The target was a bacterial DUF5615 domain-containing protein.

Target sequence: MNLFDFSFLTDENIHPEVVVFLRKRRVGVQTVSEIGLIGQPDAAVLQFAQQNQLVVLTHDSDFGTLAIARQQPIIGILFLRPEHILPEFTIATIEALVTSELEVDVPFIVTAVRKGIKVRTRVRFLGTSS

Starting antibody Fv, numbered sequentially along each chain: VH: DVQLQESGPSLVKPSQTLSLTCSVTGDSIRIYIWSWIRKFPGNRLEYMGYVFLGRDTYYNPSLKSRISITRDTSKNQYYLDLNSVTTEDTATYYCANLSLGYWGQGTLVTVSA VL: DIVLTQSPATLSVTPGNSVSLSCRASQSIGIALHWYQQKSHESPRLLIKFASTLMSGIPSRFSGSGSGTDFTLSINSVETEDFGMYFCQQSLSPPQTFGGGTKLEIK

The two are predicted to dock like this:
């Protein structure tokens, strides 16, 4: 399944311009602010995302720790590590992912790291093939 | 197009186990959340629970000791078992994927002596 | 559990007129509120997700608004196929819960 066929939940660290960009591309996205989850534990954000079939889009590695070490159920996590905090760097990272037409299997973690003009991606499948 | 269809008995006696099957076509049940919802006489809807990834389940606390939801990905089916039923469990039972808006047609189950 | 209170219980309307249906939550649910239509002998049909996002294939005369505790489903220029039951559903906090419904009927 293509990564951007999923709908997303962004945490509070994702710049509003990134959300606007995703919506312009017709990617389903909700924010923790809109849902009323600002200030809630990361485990509560993950629970909401899983129960609503949303992939968490974040800069925060703590979500991955919960999914891997604590085995908390997820649909998926998209970690974006843009080189810079300005939203155009995050948007450029997302554009590279859209262009790659990345395929994933649920549950997944995708890490995208931008350095200069290059974006490196890693896809991790967290489940079994049954 | 994704289609869901409930099957099972329409009449169950008190104290028995109500067992229903949801058959899904047009998509795999492996990666999504698959729910059971029931509608009582008088139009009250109750969320019963879900299965996700085989062993990740959620059950409404109102049903917690009586309910089991399981799946078989090789048959693309998921199941509801509701133990120790009473006449208060008479309802139309739906299988659904709420997030994608997919619902079965519903099956009326009457619990009567 | 989060209680959803729908009003009015019944709404009679002449086709061509516009209506608004209310759903109130017992505590804030942000925008985690969804609207369904159910006609006689049919399964529920998802109209709107997350308070205001219109589902594909749903006519544009349907719209949703609100956040927090107060939500509205609006139907501009009601058509005869719109008569039936309307339910709201929250997905913020398990168990997910439904409102008691509003019956939209011909005047």
């Amino acid at each position: 399944m293509n990564l951007f066929d999923f709908s997303f939940l962004t945490d509070e660290n994702i710049h509003p311009e990134v959300v606007v960009f995703l919506r312009k591309r017709r990617v389903g996205v909700q924010t923790v602010s809109e849902i009323g989850l600002i200030g809630q534990p990361d485990a509560a954000v993950l629970q909401f995302a899983q129960q609503n079939q949303l992939v968490v889009l974040t800069h925060d590695s703590d979500f991955g720790t919960l999914a891997i070490a604590r085995q908390q159920p997820i649909i998926g996590i998209l970690f974006l590590r843009p080189e810079h905090i300005l939203p155009e760097f995050t948007i450029a990272t997302i554009e590279a992912l859209v262009t790659s037409e990345l395929e994933v299997d649920v549950p997944f973690i995708v890490t995208a790291v931008r350095k200069g003009i290059k974006v490196r991606t890693r896809v991790r499948f967290l489940g079994t093939s049954s | 197009d994704v289609q869901l269809q409930e099957s099972g008995p329409s009449l169950v006696k008190p104290s028995q186990t109500l067992s229903l099957t949801c058959s899904v076509t047009g998509d795999s049940i492996r990666i999504y959340i698959w729910s059971w919802i029931r509608k009582f006489p008088g139009n009250r809807l109750e969320y019963m629970g879900y299965v996700f990834l085989g062993r990740d389940t959620y059950y409404n606390p109102s049903l917690k000791s009586r309910i089991s939801i399981t799946r078989d990905t090789s048959k693309n089916q998921y199941y509801l078992d509701l133990n120790s039923v009473t006449t208060e469990d008479t309802a139309t039972y739906y299988c659904a994927n709420l997030s994608l808006g997919y619902w079965g047609q519903g099956t009326l189950v009457t619990v009567s002596a | 559990d989060i209680v959803l209170t729908q009003s009015p219980a019944t709404l009679s309307v002449t086709p061509g007129n516009s209506v608004s249906l209310s759903c109130r939550a017992s505590q804030s649910i942000g925008i985690a509120l969804h609207w369904y239509q159910q006609k006689s002998h049919e399964s529920p049909r998802l109209l709107i997700k997350f308070a205001s996002t219109l589902m594909s294939g749903i006519p544009s005369r349907f719209s949703g608004s609100g956040s927090g505790t107060d939500f509205t489903l609006s139907i501009n220029s009601v058509e005869t196929e719109d008569f039936g039951m309307y339910f709201c559903q929250q997905s913020l906090s398990p168990p997910q819960t439904f409102g008691g419904g509003t019956k939209l009927e011909i005047k």

All structures and effects on binding were computed rather than measured.

The first trial, VL S91→T in CDR-L3, scored far below the starting design. The serine had hydrogen-bonded to target N52 through its backbone and side chain, whereas the variant could not be placed reliably on the target. Threonine keeps the hydroxyl but adds a methyl group, which may have been hard to accommodate.

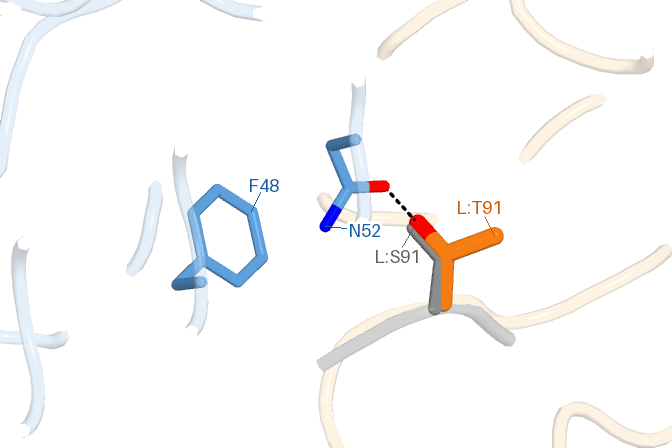
VL S91→T near target F48 and N52, with the old side chain gray, the new one orange and target residues blue. These views use one predicted model apiece and draw its polar contacts as dashes; only those that persist from model to model count as bonds in the text.

Trial 2 made VH Y50→M in CDR-H2 and came out far behind in the prediction. The tyrosine had formed a hydrogen bond with target Q50, and with methionine no dependable binding mode emerged. A flexible thioether is probably a poor stand-in for a rigid ring tipped with a hydroxyl.

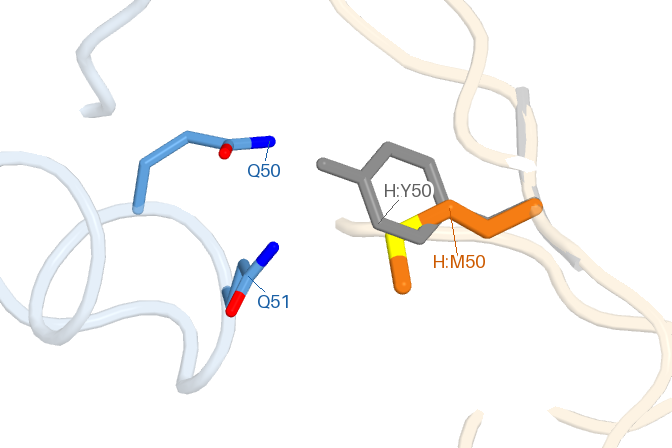
VH Y50→M laid onto the earlier design's pose, with target Q50 and Q51.

With VH Y32→F in CDR-H1, trial 3 scored above the starting design. Tyrosine had rested against target M1 and Q53. Phenylalanine kept those contacts and also reached target F6, although VH F52 lost its contact with target V106. Removing the hydroxyl plausibly suited the nonpolar methionine and phenylalanine nearby. This variant became the parent sequence.

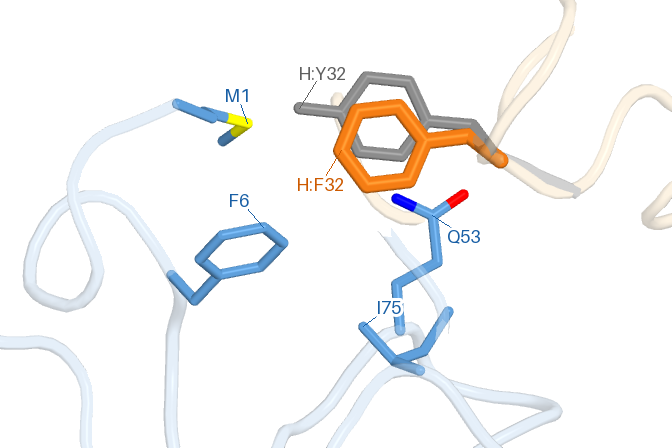
VH Y32→F with target M1, F6, Q53 and I75.

In trial 4, the neighboring substitution VH I31→L came out behind the parent sequence in the prediction. Both isomers lay against target V106, so the contacts did not explain the drop.

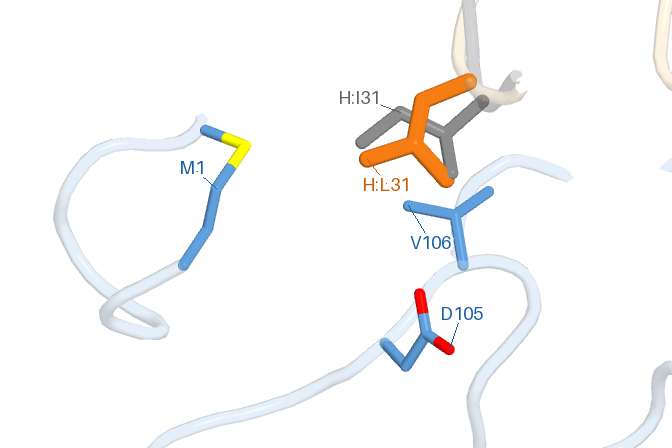
VH I31→L with target M1, D105 and V106.

Trial 5 revisited VL S91→T, now with VH F32 present, and scored below the parent sequence. This time threonine retained the serine's hydrogen bonding to target N52. Elsewhere, VH S99 lost its bond to the N52 backbone and VL P94 came away from target Q51. Taken with trial 1, this suggested that the extra bulk disturbed the surrounding fit even when the residue's own bonds survived.

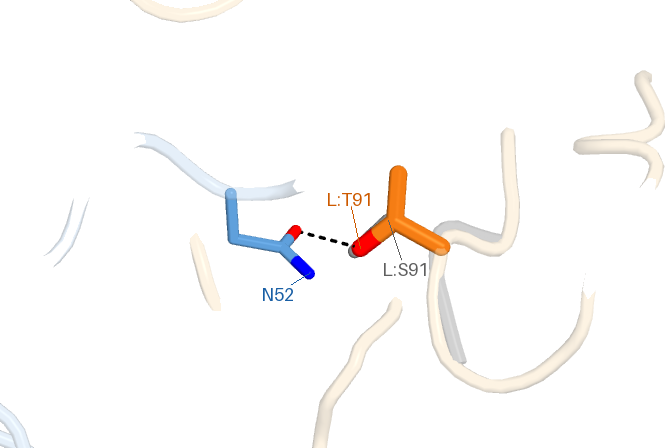
VL S91→T beside target N52.

Trial 6 combined VH I33→Q/VH S99→V/VL I31→V and fell behind the parent sequence in the prediction. In CDR-H1, VH I33 had packed against target Q50, Q51 and Q53 and made a backbone hydrogen bond to Q53. Glutamine replaced all this with a bond to the Q50 backbone. In CDR-H3, VH V99 exchanged the serine's bond to target N52 for packing, and VH N97 lost its bond to target Q53. In CDR-L1, the shorter VL V31 kept the backbone pairing with target E34 but no longer reached I35. No single substitution could be blamed from this trial alone.

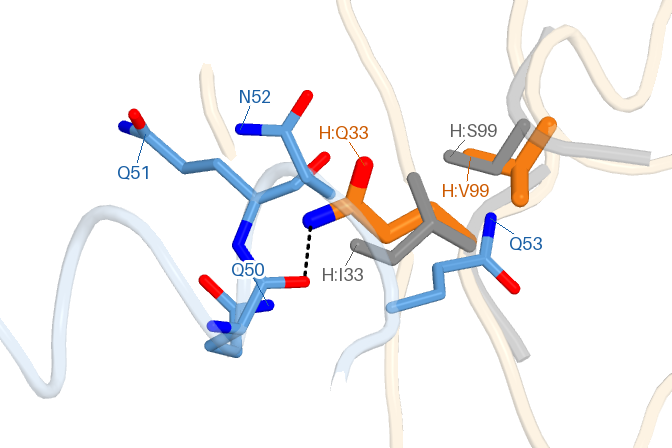
VH I33→Q/VH S99→V with target Q50, Q51, N52 and Q53.

VH R55→K, in trial 7, scored about level with the parent sequence, which was retained. Neither side chain at this CDR-H2 position made lasting contact with the target, and the positive charge was conserved. VH F52 regained target V106 without evident benefit.

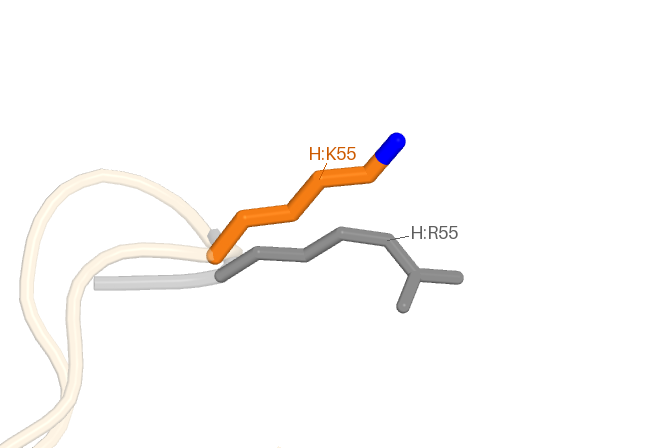
VH R55→K, with no target residue close enough to be drawn.

Trial 8 isolated VH I33→Q, which scored far below the parent sequence. The glutamine still packed against target Q50 and Q51, kept the backbone bond to Q53, and added hydrogen bonds to the side chain and backbone of Q50. VH F32 also gained target I75, while VH S99 lost its bond to target N52. The contacts alone did not account for so large a drop. One possibility is that burying a flexible amide cost more than its new bonds returned, since polar groups must give up water to enter an interface.

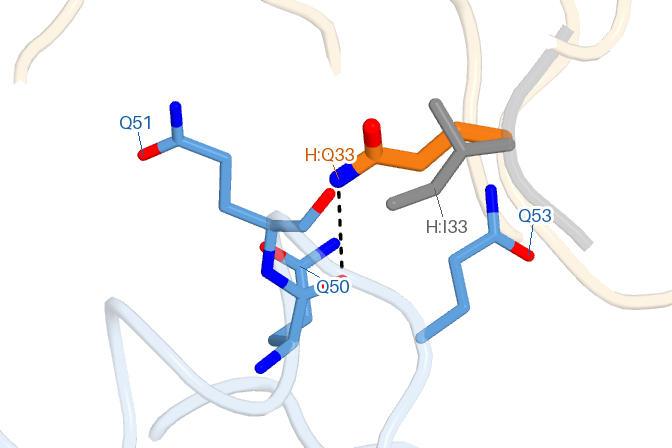
VH I33→Q with target Q50, Q51 and Q53.

For trial 9, VH I31→V/VH F52→M/VL I29→R left the design far behind in the prediction. In the parent sequence, VH I31 touched target V106, VH F52 in CDR-H2 lay across target Q50, P73, I74 and I75, and VL I29 only grazed target I35. The variant had no reliable placement. Losing the broad aromatic contact could have mattered, as could shortening one isoleucine or replacing the other with a charge, but these effects were not separated.

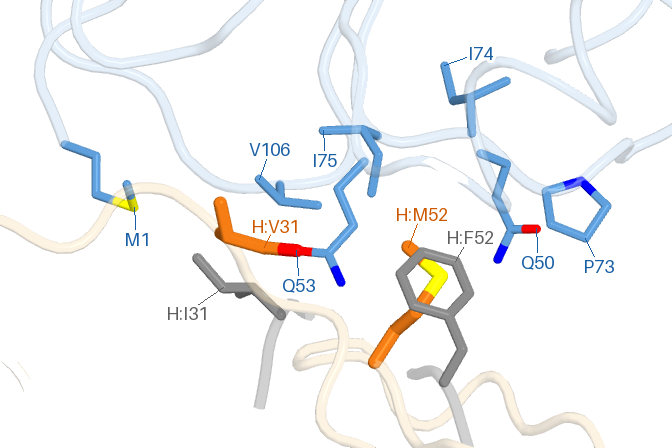
VH F52→M/VH I31→V with target M1, Q50, Q53, P73, I74, I75 and V106.

The prediction for trial 10, VH Y50→T, put it far behind the parent sequence. In that parent the tyrosine only brushed target Q50 and Q51, and threonine made no steady contact. The antibody nevertheless shifted on the target, losing the salt bridge from VH R30 to target D105, the packing of VH I31 on target V106 and that of VH I33 on target Q50. Since methionine had also fared badly, the ring may have helped position the binding loops, beyond any direct bond it made.

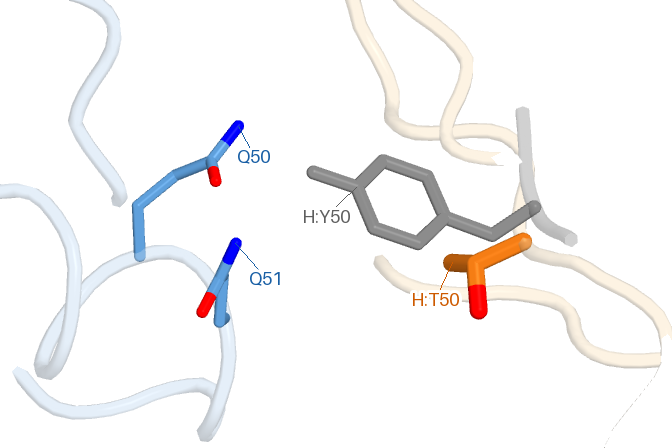
VH Y50→T with target Q50 and Q51.

Trial 11 introduced VH R30→Y/VH I33→Q/VL G30→N and scored far below the parent sequence. No trustworthy complex was obtained. Tyrosine removed the charge that VH R30 had paired with target D105, and asparagine added a side chain where VL G30 had skimmed target E34 and I35. Because VH I33→Q had caused a large drop by itself, the result said little about the other two substitutions.

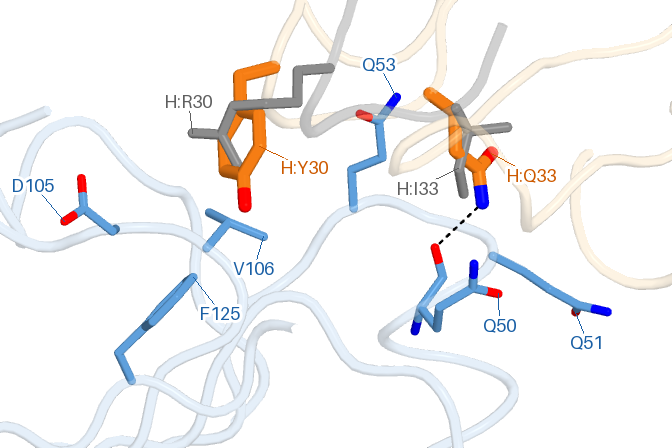
VH I33→Q/VH R30→Y with target Q50, Q51, Q53, D105, V106 and F125.

Tested alone in trial 12, VH S99→V came out roughly even with the parent sequence and was not carried forward. Valine gave up the hydrogen bond to the target N52 backbone but packed against N52 and Q53. That bond therefore appeared replaceable, making its loss an unlikely sole explanation for the drops in trials 5, 6 and 8.

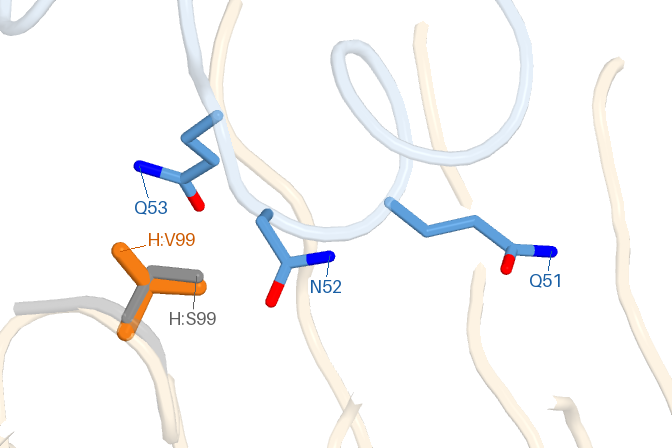
VH S99→V with target Q51, N52 and Q53.

In trial 13, VH D56→I/VH Y58→N/VL L92→F came out ahead in the prediction. In CDR-H2, isoleucine packed against target P73, which the aspartate had scarcely touched, and VH N58 lightly met target Q51 where tyrosine had made no stable contact. In CDR-L3, VL F92 settled against target I35 and L37, whereas leucine had contacted F48. VH F52 regained target V106 but left P73, VH F32 lost target F6, and VH I33 lost its packing on target Q50. Better coverage of nonpolar surface was a plausible source of the gain, though no substitution could be credited individually. All three entered the parent sequence.

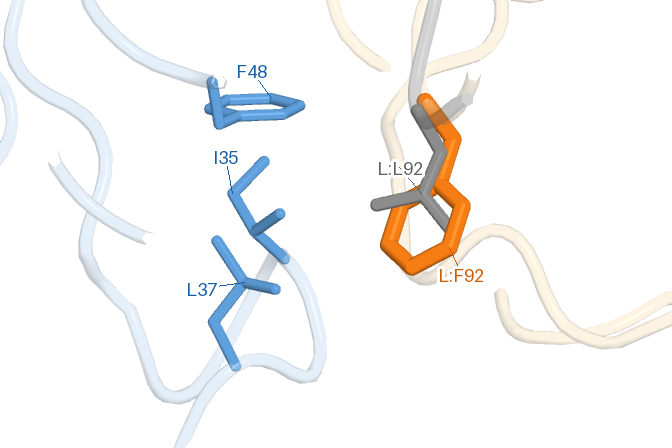
VL L92→F with target I35, L37 and F48.

Trial 14, VH Y50→N/VL S91→P/VL F92→E, scored far below this new parent sequence. Its position on the target was uncertain. VH Y50 had been hydrogen-bonded to target Q50 and packed against Q51, and VL S91 had bonded to target N52. Asparagine removed the ring, proline removed both the hydroxyl and the backbone NH, and glutamate put a charge where VL F92 had met target I35 and L37. Any of these could have contributed.

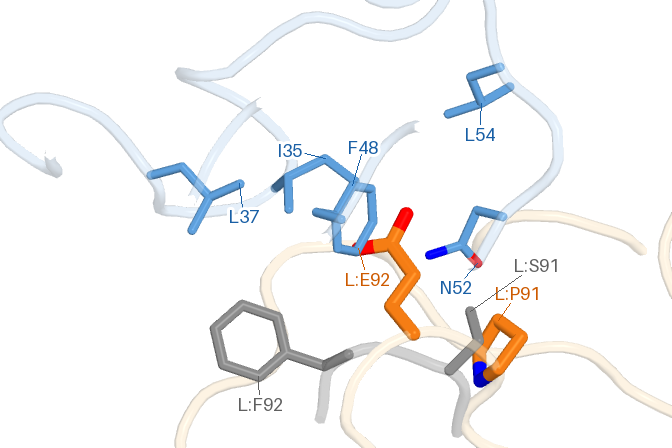
VL F92→E/VL S91→P laid onto the earlier design's pose, with target I35, L37, F48, N52 and L54.

The best design overall was that of trial 13, carrying VH Y32→F/VH D56→I/VH Y58→N/VL L92→F. It scored far above the starting design, with a confidently predicted interface.

Final sequence: VH: DVQLQESGPSLVKPSQTLSLTCSVTGDSIRIFIWSWIRKFPGNRLEYMGYVFLGRITNYNPSLKSRISITRDTSKNQYYLDLNSVTTEDTATYYCANLSLGYWGQGTLVTVSA VL: DIVLTQSPATLSVTPGNSVSLSCRASQSIGIALHWYQQKSHESPRLLIKFASTLMSGIPSRFSGSGSGTDFTLSINSVETEDFGMYFCQQSFSPPQTFGGGTKLEIK

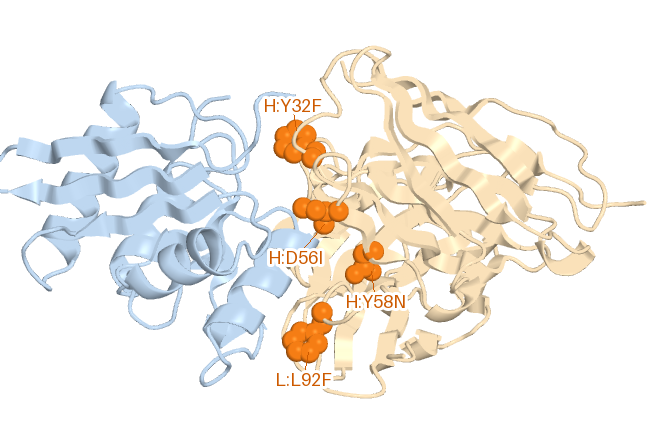
The final complex, with the target pale blue, the binder pale orange and side chains that differ from the start as orange spheres.

The predictions favored a binder that held the target's Q50 to Q53 stretch with closely fitting side chains: tyrosine at VH 50, isoleucine at VH 33 and a small serine at VL 91. VH N97 added a hydrogen bond to target Q53, while VH 99 accepted serine or valine.

Around this polar center, they favored hydrophobic residues: phenylalanine at VH 32 by target M1, isoleucine at VH 31 by target V106 and, as part of a combined change, isoleucine at VH 56 by target P73 and phenylalanine at VL 92 by target I35 and L37. The best design also kept VH F52 on target I74 and I75, the VH R30 salt bridge to target D105 and the VL I31 backbone bond to target E34, though none of these was tested alone. The predictions argued against removing the ring at VH 50, enlarging VL 91, putting leucine at VH 31, or trading the isoleucine at VH 33 for glutamine, even when that added hydrogen bonds.